A lysine on one strand of the target, a DUF3284 domain-containing protein from Lactobacillaceae, meets both chains of an antibody Fv. The heavy chain hydrogen-bonds to it and packs against it, while the light chain sets a positive charge close by. All structures and binding outcomes here are computational predictions, and none comes from an assay.

Target sequence: MRTDTLSYKYHYQAKKVDLFRVLIREQLTYFRRSDPTIKALEPGTKIQTHLQTKLNKLETENTMVVKQIVTDELFQLETTQQGGVIVQTFKFEQDRHGRERLVYSEQNTFDQSRSQMNFMVMGGLYKFFYNRGIKKRMQYLDNLALSA

Starting design: VH: DVQLQESGPSLVKPSQTLSLTCSVTGDSIKNQYWSWIRKFPGNRLEYMGYVNSSGNTYYNPSLKSRISITRDTSKNQYYLDLNSVTTEDTATYYCANLVKYYWGQGTLVTVSA VL: DIVLTQSPATLSVTPGNSVSLSCRASQSISILLHWYQQKSHESPRLLIKYAFARESGIPSRFRGRGRGTRFRLSINSVETEDFGMYFCQQDKTSPYTFGGGTKLEIK

In silico complex, binder last:
């Protein structure tokens, strides 16, 4: 079983407390779409989601679990799906120059070699589009935190 | 890296309170969800309850009048108290985190007159 | 409480052969079912989470399947270290109950 990690570092402009609050709020909203009874996120909070691919319209059932929350420091999710497990981590830290940054990472664990092989073949292009999309999402969160 | 260790008496008399400590190293208990589970003679497992990151608890209804789970975040420990024990409470007691799947080694507690 | 019924209670197998263990839930638990192995004098070890996801370090000969109320754990080409107790646990509703276990023993 192989683990791949992709990451993106983002130097945010908002206050850390505000950006963390916005991050949690957006994730809670997503969780509540699947389960309106959820009032807050805490380790062990989980939802079940159904994903369709645009190519074949097959739905897959996934479980998304809050793995860890450390206020103003860390937010971690684990999604278990057919073919693998995805761990998403939002870590607030300082770089070597003391500047505040948010590091977003995805650890992808595949339990089938075919899925792992397809990921490796597309790795360079995926990483390029991954970084561009993540940058836009980080800017979106940052702008929300600045407007709060 | 994360380790859980149960500690407490191995022998308790009927009607007394069974008190156990789980010591956690390598992770902070205040940011996680911590459970107690016991295994009876004959290999039956029973989920007893938890304390979550907010300090809120859940107790199995079969035990709710007798069970208390508490924590001390400054010592990085959480605790089980089971009141009014009988010989039916003889079991191996485990502390566990069932979000990250850490288990202690277990401690056998015998309830005997 | 959600009752988990495991069968068979005991399963005798010659190393190298394959087996399948059953866990049935008294109501639907979707995929919120976990499989543990417990050997004598050890704590439970997670094998499979969420019906099908193998935990890190678990050999690929262990495979889980099922959803709803019917779940199976397969062990392809059983090895001598695989003998012991196997438990399922549901993670949908507190109390997070366990099945009664299946003992896997050498034939």
């Amino acid at each position: 079983m192989r683990t791949d990690t992709l990451s993106y570092k983002y130097h945010y402009q908002a206050k850390k407390v505000d950006l963390f609050r916005v991050l949690i709020r957006e994730q809670l909203t997503y969780f509540r779409r699947s389960d309106p009874t959820i009032k807050a996120l805490e380790p062990g909070t989980k939802i079940q989601t159904h994903l369709q691919t645009k190519l074949n319209k097959l739905e897959t059932e996934n479980t998304m679990v809050v793995k860890q929350i450390v206020t103003d420091e860390l937010f971690q999710l684990e999604t278990t799906q057919q073919g693998g497990v995805i761990v998403q981590t939002f870590k607030f830290e300082q770089d070597r120059h003391g500047r505040e940054r948010l590091v977003y990472s995805e650890q992808n664990t595949f339990d089938q070699s075919r899925s792992q092989m397809n990921f490796m073949v597309m790795g360079g292009l995926y990483k390029f589009f991954y970084n561009r999309g993540i940058k836009k999402r980080m800017q979106y969160l940052d702008n929300l935190a600045l407007s709060a | 890296d994360v380790q859980l260790q149960e500690s407490g008496p191995s022998l308790v008399k009927p009607s007394q309170t069974l008190s156990l400590t789980c010591s956690v190293t390598g992770d902070s208990i205040k940011n996680q969800y911590w459970s107690w589970i016991r295994k009876f003679p004959g290999n039956r497992l029973e989920y007893m309850g938890y304390v979550n990151s907010s300090g809120n608890t859940y107790y199995n209804p079969s035990l709710k009048s007798r069970i208390s789970i508490t924590r001390d975040t400054s010592k990085n420990q959480y605790y089980l108290d089971l009141n009014s024990v009988t010989t039916e409470d003889t079991a191996t007691y485990y502390c566990a985190n069932l979000v990250k799947y850490y288990w202690g080694q277990g401690t056998l507690v015998t309830v005997s007159a | 409480d959600i009752v988990l019924t495991q069968s068979p209670a005991t399963l005798s197998v010659t190393p190298g052969n394959s087996v399948s263990l059953s866990c049935r839930a008294s109501q639907s638990i979707s995929i919120l079912l976990h499989w543990y192995q417990q050997k004598s004098h050890e704590s439970p070890r997670l094998l499979i989470k969420y019906a099908f996801a193998r935990e890190s370090g678990i050999p690929s000969r262990f495979r889980g399947r099922g959803r709803g109320t019917r779940f199976r754990l397969s062990i392809n080409s059983v090895e001598t270290e695989d003998f012991g107790m196997y438990f399922c646990q549901q993670d949908k509703t507190s109390p997070y109950t366990f099945g009664g276990g299946t003992k896997l023993e050498i034939k």

Numbering runs sequentially along each chain, without an antibody scheme, making that lysine target K67. The heavy chain covers it and the target loop at E42 and P43, while the light chain lies across strands bearing target K46, E61, E78 and T80.

What do heavy-chain S53->P and light-chain F52->Y do to affinity for the target? They lower predicted affinity sharply relative to the starting design. Heavy-chain S53, in CDR-H2, rests against target P43, and light-chain F52, in CDR-L2, covers target T80, Q81 and Q82. The variant cannot be placed reliably, so its contacts are unknown. Proline restricts the backbone and tyrosine adds a hydroxyl to a packed ring, and either could be responsible.

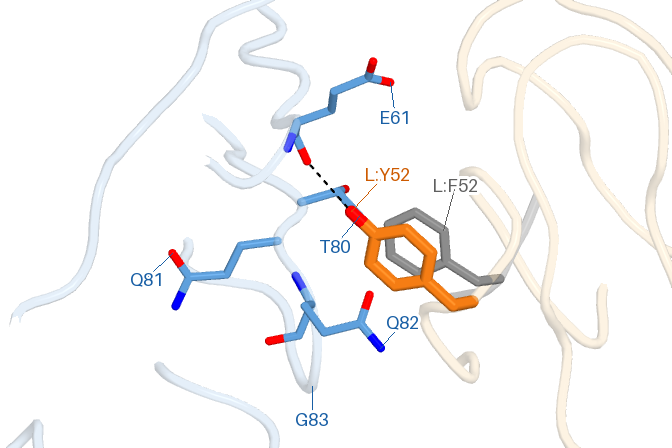
Light-chain F52->Y is shown with the old side chain in gray, the new one in orange and target residues, including T80, Q81 and Q82, in blue. The close-ups each come from a single predicted structure, whose polar contacts are dashed; the text follows the consensus of the predictions, so the two can differ.

Does pairing heavy-chain S53->R with light-chain I31->R improve binding, or is it a liability? It improves predicted binding, and both mutations are carried forward. Where serine only touches target P43, heavy-chain R53 also packs against target I69 and hydrogen-bonds to that residue's backbone and to target T71, while its own backbone bonds to target E42. Light-chain position 31, in CDR-L1, only grazes the target before and after. Elsewhere, light-chain D91 gains packing against target K46, and light-chain S30 loses its hydrogen bond to target E61. The long reach and polar tip of heavy-chain R53 offer a plausible explanation, although neither mutation is tested alone.

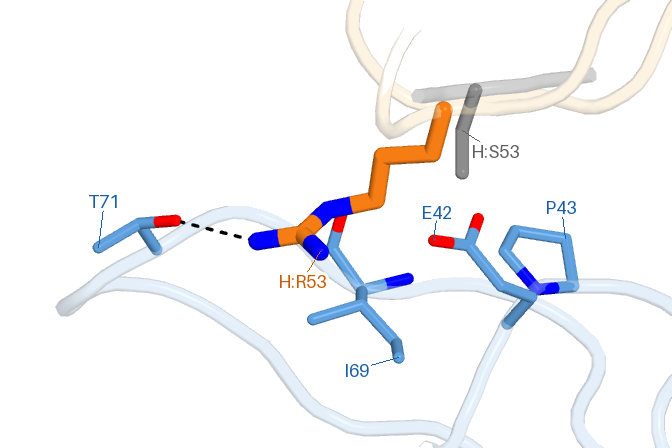
Heavy-chain S53->R is shown with target E42, P43, I69 and T71.

Compared with the best design so far, does the heavy-chain Q32->T variant have improved binding? No, predicted binding declines, and glutamine stays. This CDR-H1 residue hydrogen-bonds to the backbone of target K67, whereas threonine, probably too short to reach, lies against target P43. Nearby, heavy-chain N52 loses its packing against target E42, and heavy-chain R53 loses its hydrogen bonds to target E42 and I69, so the effect seems to spread into CDR-H2.

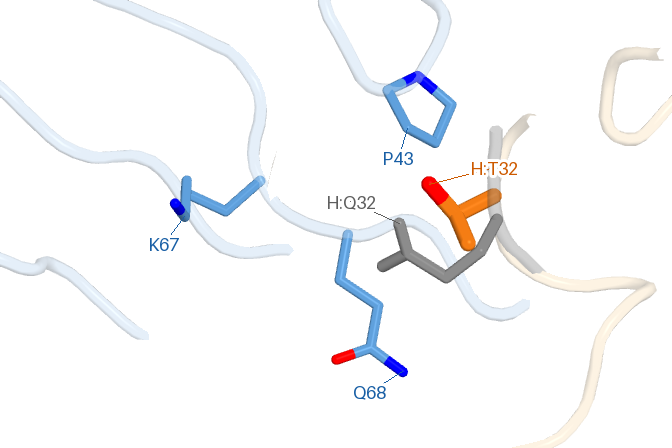
Heavy-chain Q32->T is shown with target P43, K67 and Q68.

What does light-chain L32->V do to affinity? It greatly lowers computed affinity and is dropped. In CDR-L1, the leucine leans on target K46, whose long hydrocarbon stem can offer a nonpolar surface despite its charged end. The variant has no dependable bound model, but valine is shorter and branches nearer the backbone, so it may fit that surface poorly.

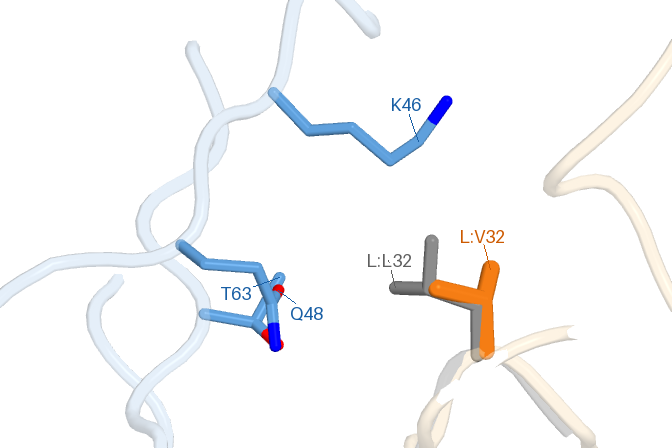
Light-chain L32->V is overlaid on the earlier design's pose, beside target K46, Q48 and T63.

Is light-chain L32->M with light-chain Y50->F an improvement or a liability? The pair is a large predicted liability and is not kept. Beforehand, the leucine contacts target K46 and the CDR-L2 tyrosine lies against target T63 and T80; afterward, the binding arrangement is uncertain. Both swaps look conservative, yet methionine trades a branched shape for a flexible one, and phenylalanine removes a hydroxyl beside polar threonines. Their effects cannot be separated.

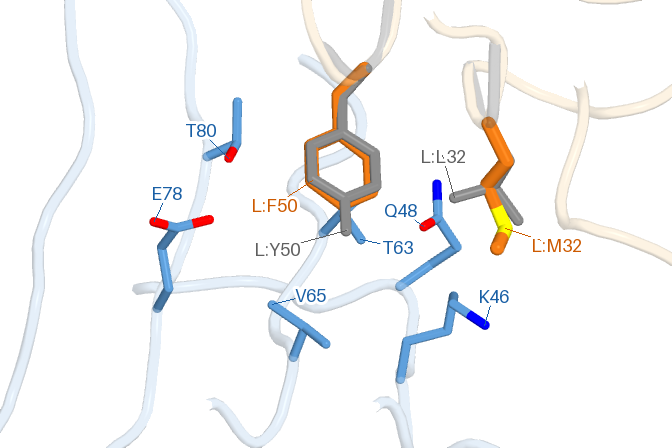
Light-chain Y50->F and L32->M are overlaid on the earlier design's pose, near target K46, Q48, T63 and T80.

Does the variant with light-chain L32->W and A53->L bind better than the best design so far? No, modelled binding declines steeply, and both are discarded. Light-chain L32 sits against target K46, while light-chain A53, in CDR-L2, only brushes target T80. Both replacements add bulk, so crowding is possible, though there is no trustworthy complex to confirm it.

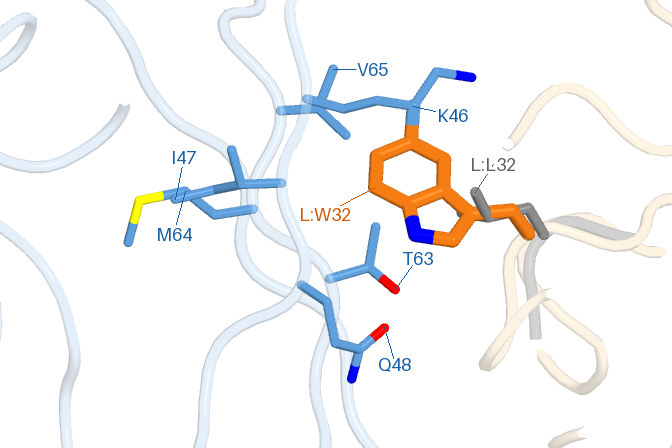
Light-chain L32->W is shown with target K46, Q48, T63 and V65.

What happens to affinity with light-chain K49->F and F52->N? It is predicted to fall a long way, so neither is retained. Light-chain K49, a framework residue, forms a salt bridge with target E78 but also lies near the like charge of target K67. Phenylalanine would remove the attraction along with the repulsion, and asparagine takes away the ring covering target T80 to Q82. With the variant's placement unresolved, either loss could matter.

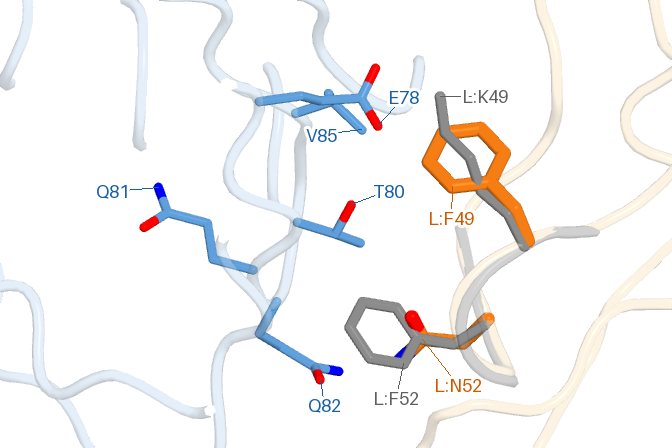
Light-chain F52->N and K49->F are overlaid on the earlier design's pose, near target E78, T80, Q81 and Q82.

Do light-chain F52->K and D91->W improve binding, or are they a liability? They are a severe liability in the prediction and are left behind. Light-chain D91, in CDR-L3, holds target K46 through a salt bridge, a backbone hydrogen bond and packing. Tryptophan cannot supply that negative charge, while lysine puts a flexible, charged chain where a flat ring meets target T80 to Q82. No reliable structure emerges to show which matters more.

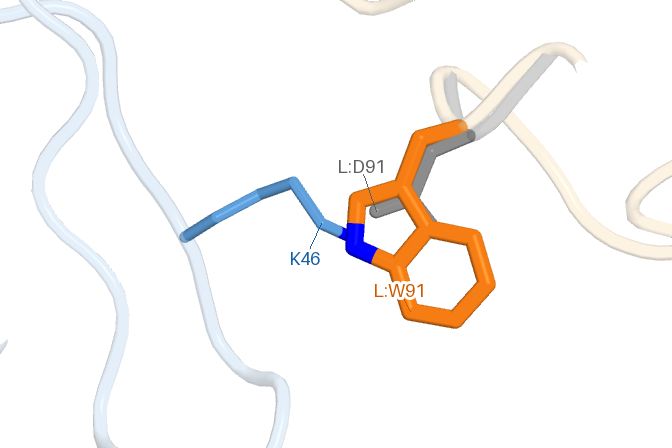
Light-chain D91->W is overlaid on the earlier design's pose, beside target K46.

Against the best design so far, does light-chain F52->V improve binding? No, predicted binding is far weaker, and phenylalanine stays. The variant's contacts cannot be assigned, but this time the position is tested alone. Valine is still hydrophobic, which suggests that the stretch from target T80 to Q82 needs the breadth and shape of the phenyl ring as well.

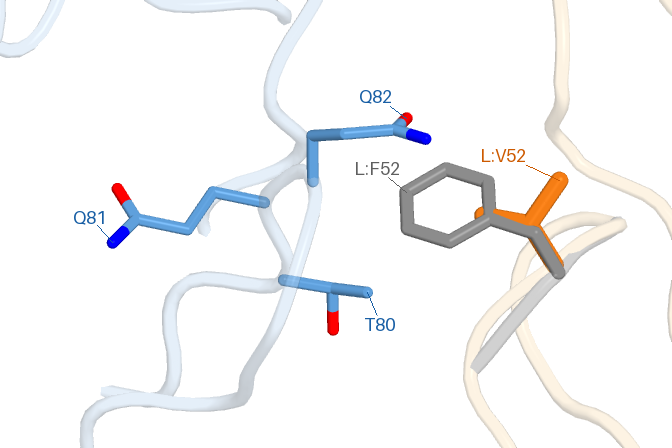
Light-chain F52->V is overlaid on the earlier design's pose, beside target T80, Q81 and Q82.

What do heavy-chain Q32->E and light-chain Y50->R do to affinity? They lower expected affinity drastically and are set aside. Glutamate lacks the amide hydrogens that glutamine can donate to the backbone of target K67. Arginine replaces the ring on target T63 and T80 with a positive charge, next to light-chain K49. Both explanations are inferences, since the variant has no credible bound position.

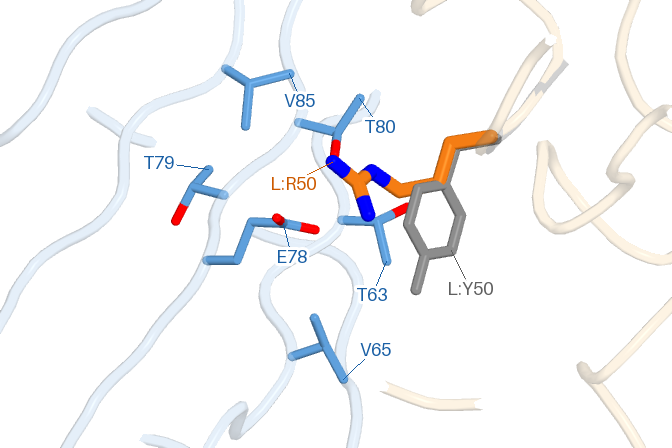
Light-chain Y50->R is overlaid on the earlier design's pose, near target T63, V65, E78 and T80.

Does heavy-chain V99->L with light-chain F52->Y help binding or hinder it? The pair greatly hinders modelled binding and is not adopted. Heavy-chain V99, in CDR-H3, nestles against target P43 and K67 and bonds to the latter through its backbone, an arrangement that a larger leucine might disturb. The new contacts are undetermined. Tyrosine in place of the phenylalanine on target T80 to Q82 now features in two poor variants, which casts suspicion on it without isolating it.

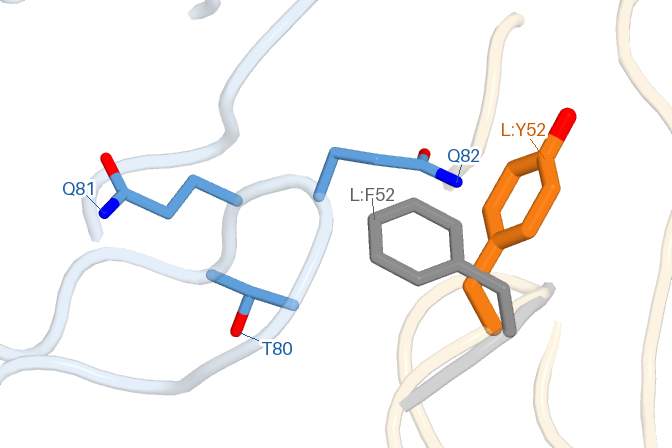
Light-chain F52->Y is overlaid on the earlier design's pose, beside target T80, Q81 and Q82.

Is binding improved over the best design so far by light-chain D91->T? No, computed binding drops heavily, so aspartate remains. Threonine could in principle keep the backbone hydrogen bond to target K46, but it cannot form the salt bridge. Although no clear complex is predicted, such a loss from a small neutral residue points to the importance of the charge.

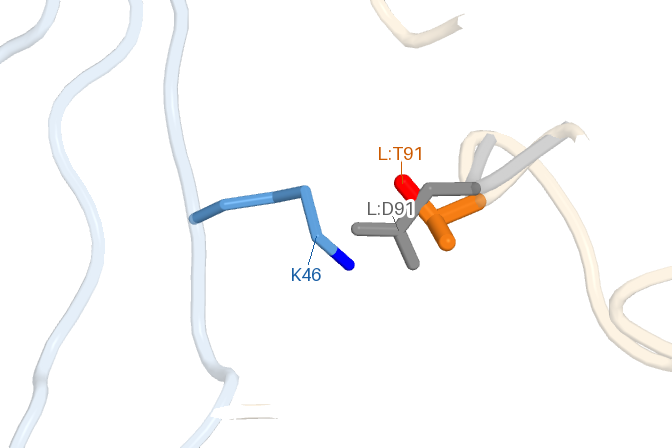
Light-chain D91->T is overlaid on the earlier design's pose, beside target K46.

What does heavy-chain K100->N do to affinity? It raises predicted affinity and joins the best design so far. The CDR-H3 lysine touches and hydrogen-bonds to target Q68, whereas asparagine bonds to the backbone of target K67. A short amide meeting a strand's backbone probably gives up less freedom of motion than a long lysine does. Removing a positive charge near target K67 may also help.

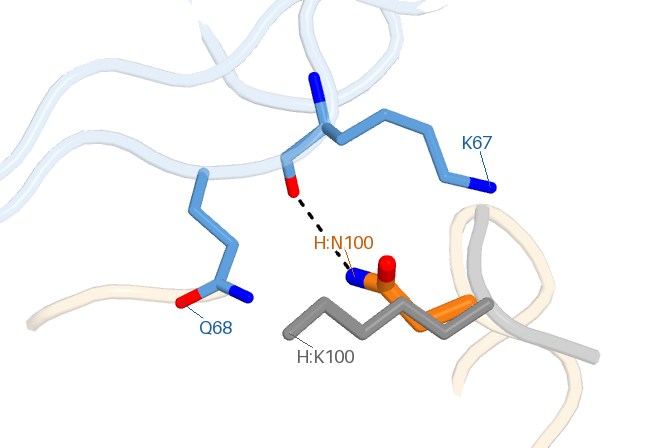
Heavy-chain K100->N is shown with target K67 and Q68.

Are heavy-chain I29->V and Y33->S an improvement or a liability? Together they improve predicted binding, and both are kept. In CDR-H1, position 29 has no consistent target contact with either residue, and position 33 only skims target P43 before and after. Their own contacts do not explain the gain. Heavy-chain Q32 newly packs against target P43, so the smaller side chains may let the loop settle differently.

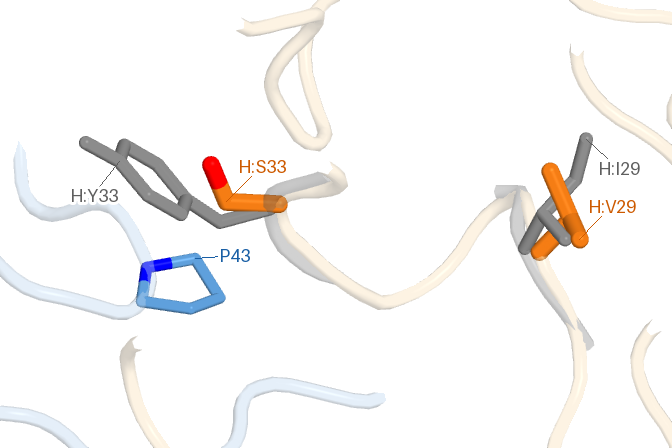
Heavy-chain Y33->S and I29->V are shown with target P43.

The best design overall carries heavy-chain I29->V, Y33->S, S53->R and K100->N with light-chain I31->R. It is predicted to bind far better than the starting design, and its interface is modelled with confidence.

Final design: VH: DVQLQESGPSLVKPSQTLSLTCSVTGDSVKNQSWSWIRKFPGNRLEYMGYVNRSGNTYYNPSLKSRISITRDTSKNQYYLDLNSVTTEDTATYYCANLVNYYWGQGTLVTVSA VL: DIVLTQSPATLSVTPGNSVSLSCRASQSISRLLHWYQQKSHESPRLLIKYAFARESGIPSRFRGRGRGTRFRLSINSVETEDFGMYFCQQDKTSPYTFGGGTKLEIK

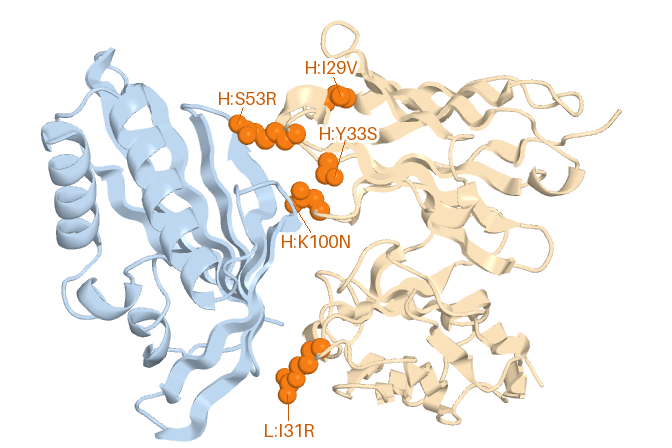
The final complex is shown with the target in pale blue, the binder in pale orange and the side chains that differ from the start as orange spheres.

On the heavy-chain side, the predictions favor hydrogen-bond donors that reach the target's backbone: the amides of heavy-chain Q32 and N100 at target K67 and, on evidence from a paired mutation, heavy-chain R53 at target I69. Heavy-chain V99 adds compact packing beside them, and smaller residues at heavy-chain positions 29 and 33 are favored as a pair.

On the light-chain side, they favor a negative charge at position 91 and leucine at position 32, both against target K46, and phenylalanine at position 52 over target T80 to Q82. Light-chain Y50 on target T63 and T80 and light-chain K49 opposite target E78 also look worth keeping, though they are changed only in pairs, and the salt bridge from light-chain R67 to target E61 is untested. The predictions argue most directly against neutralizing light-chain D91, shrinking light-chain L32 or F52, or shortening heavy-chain Q32, and they give no support for adding bulk around target K46.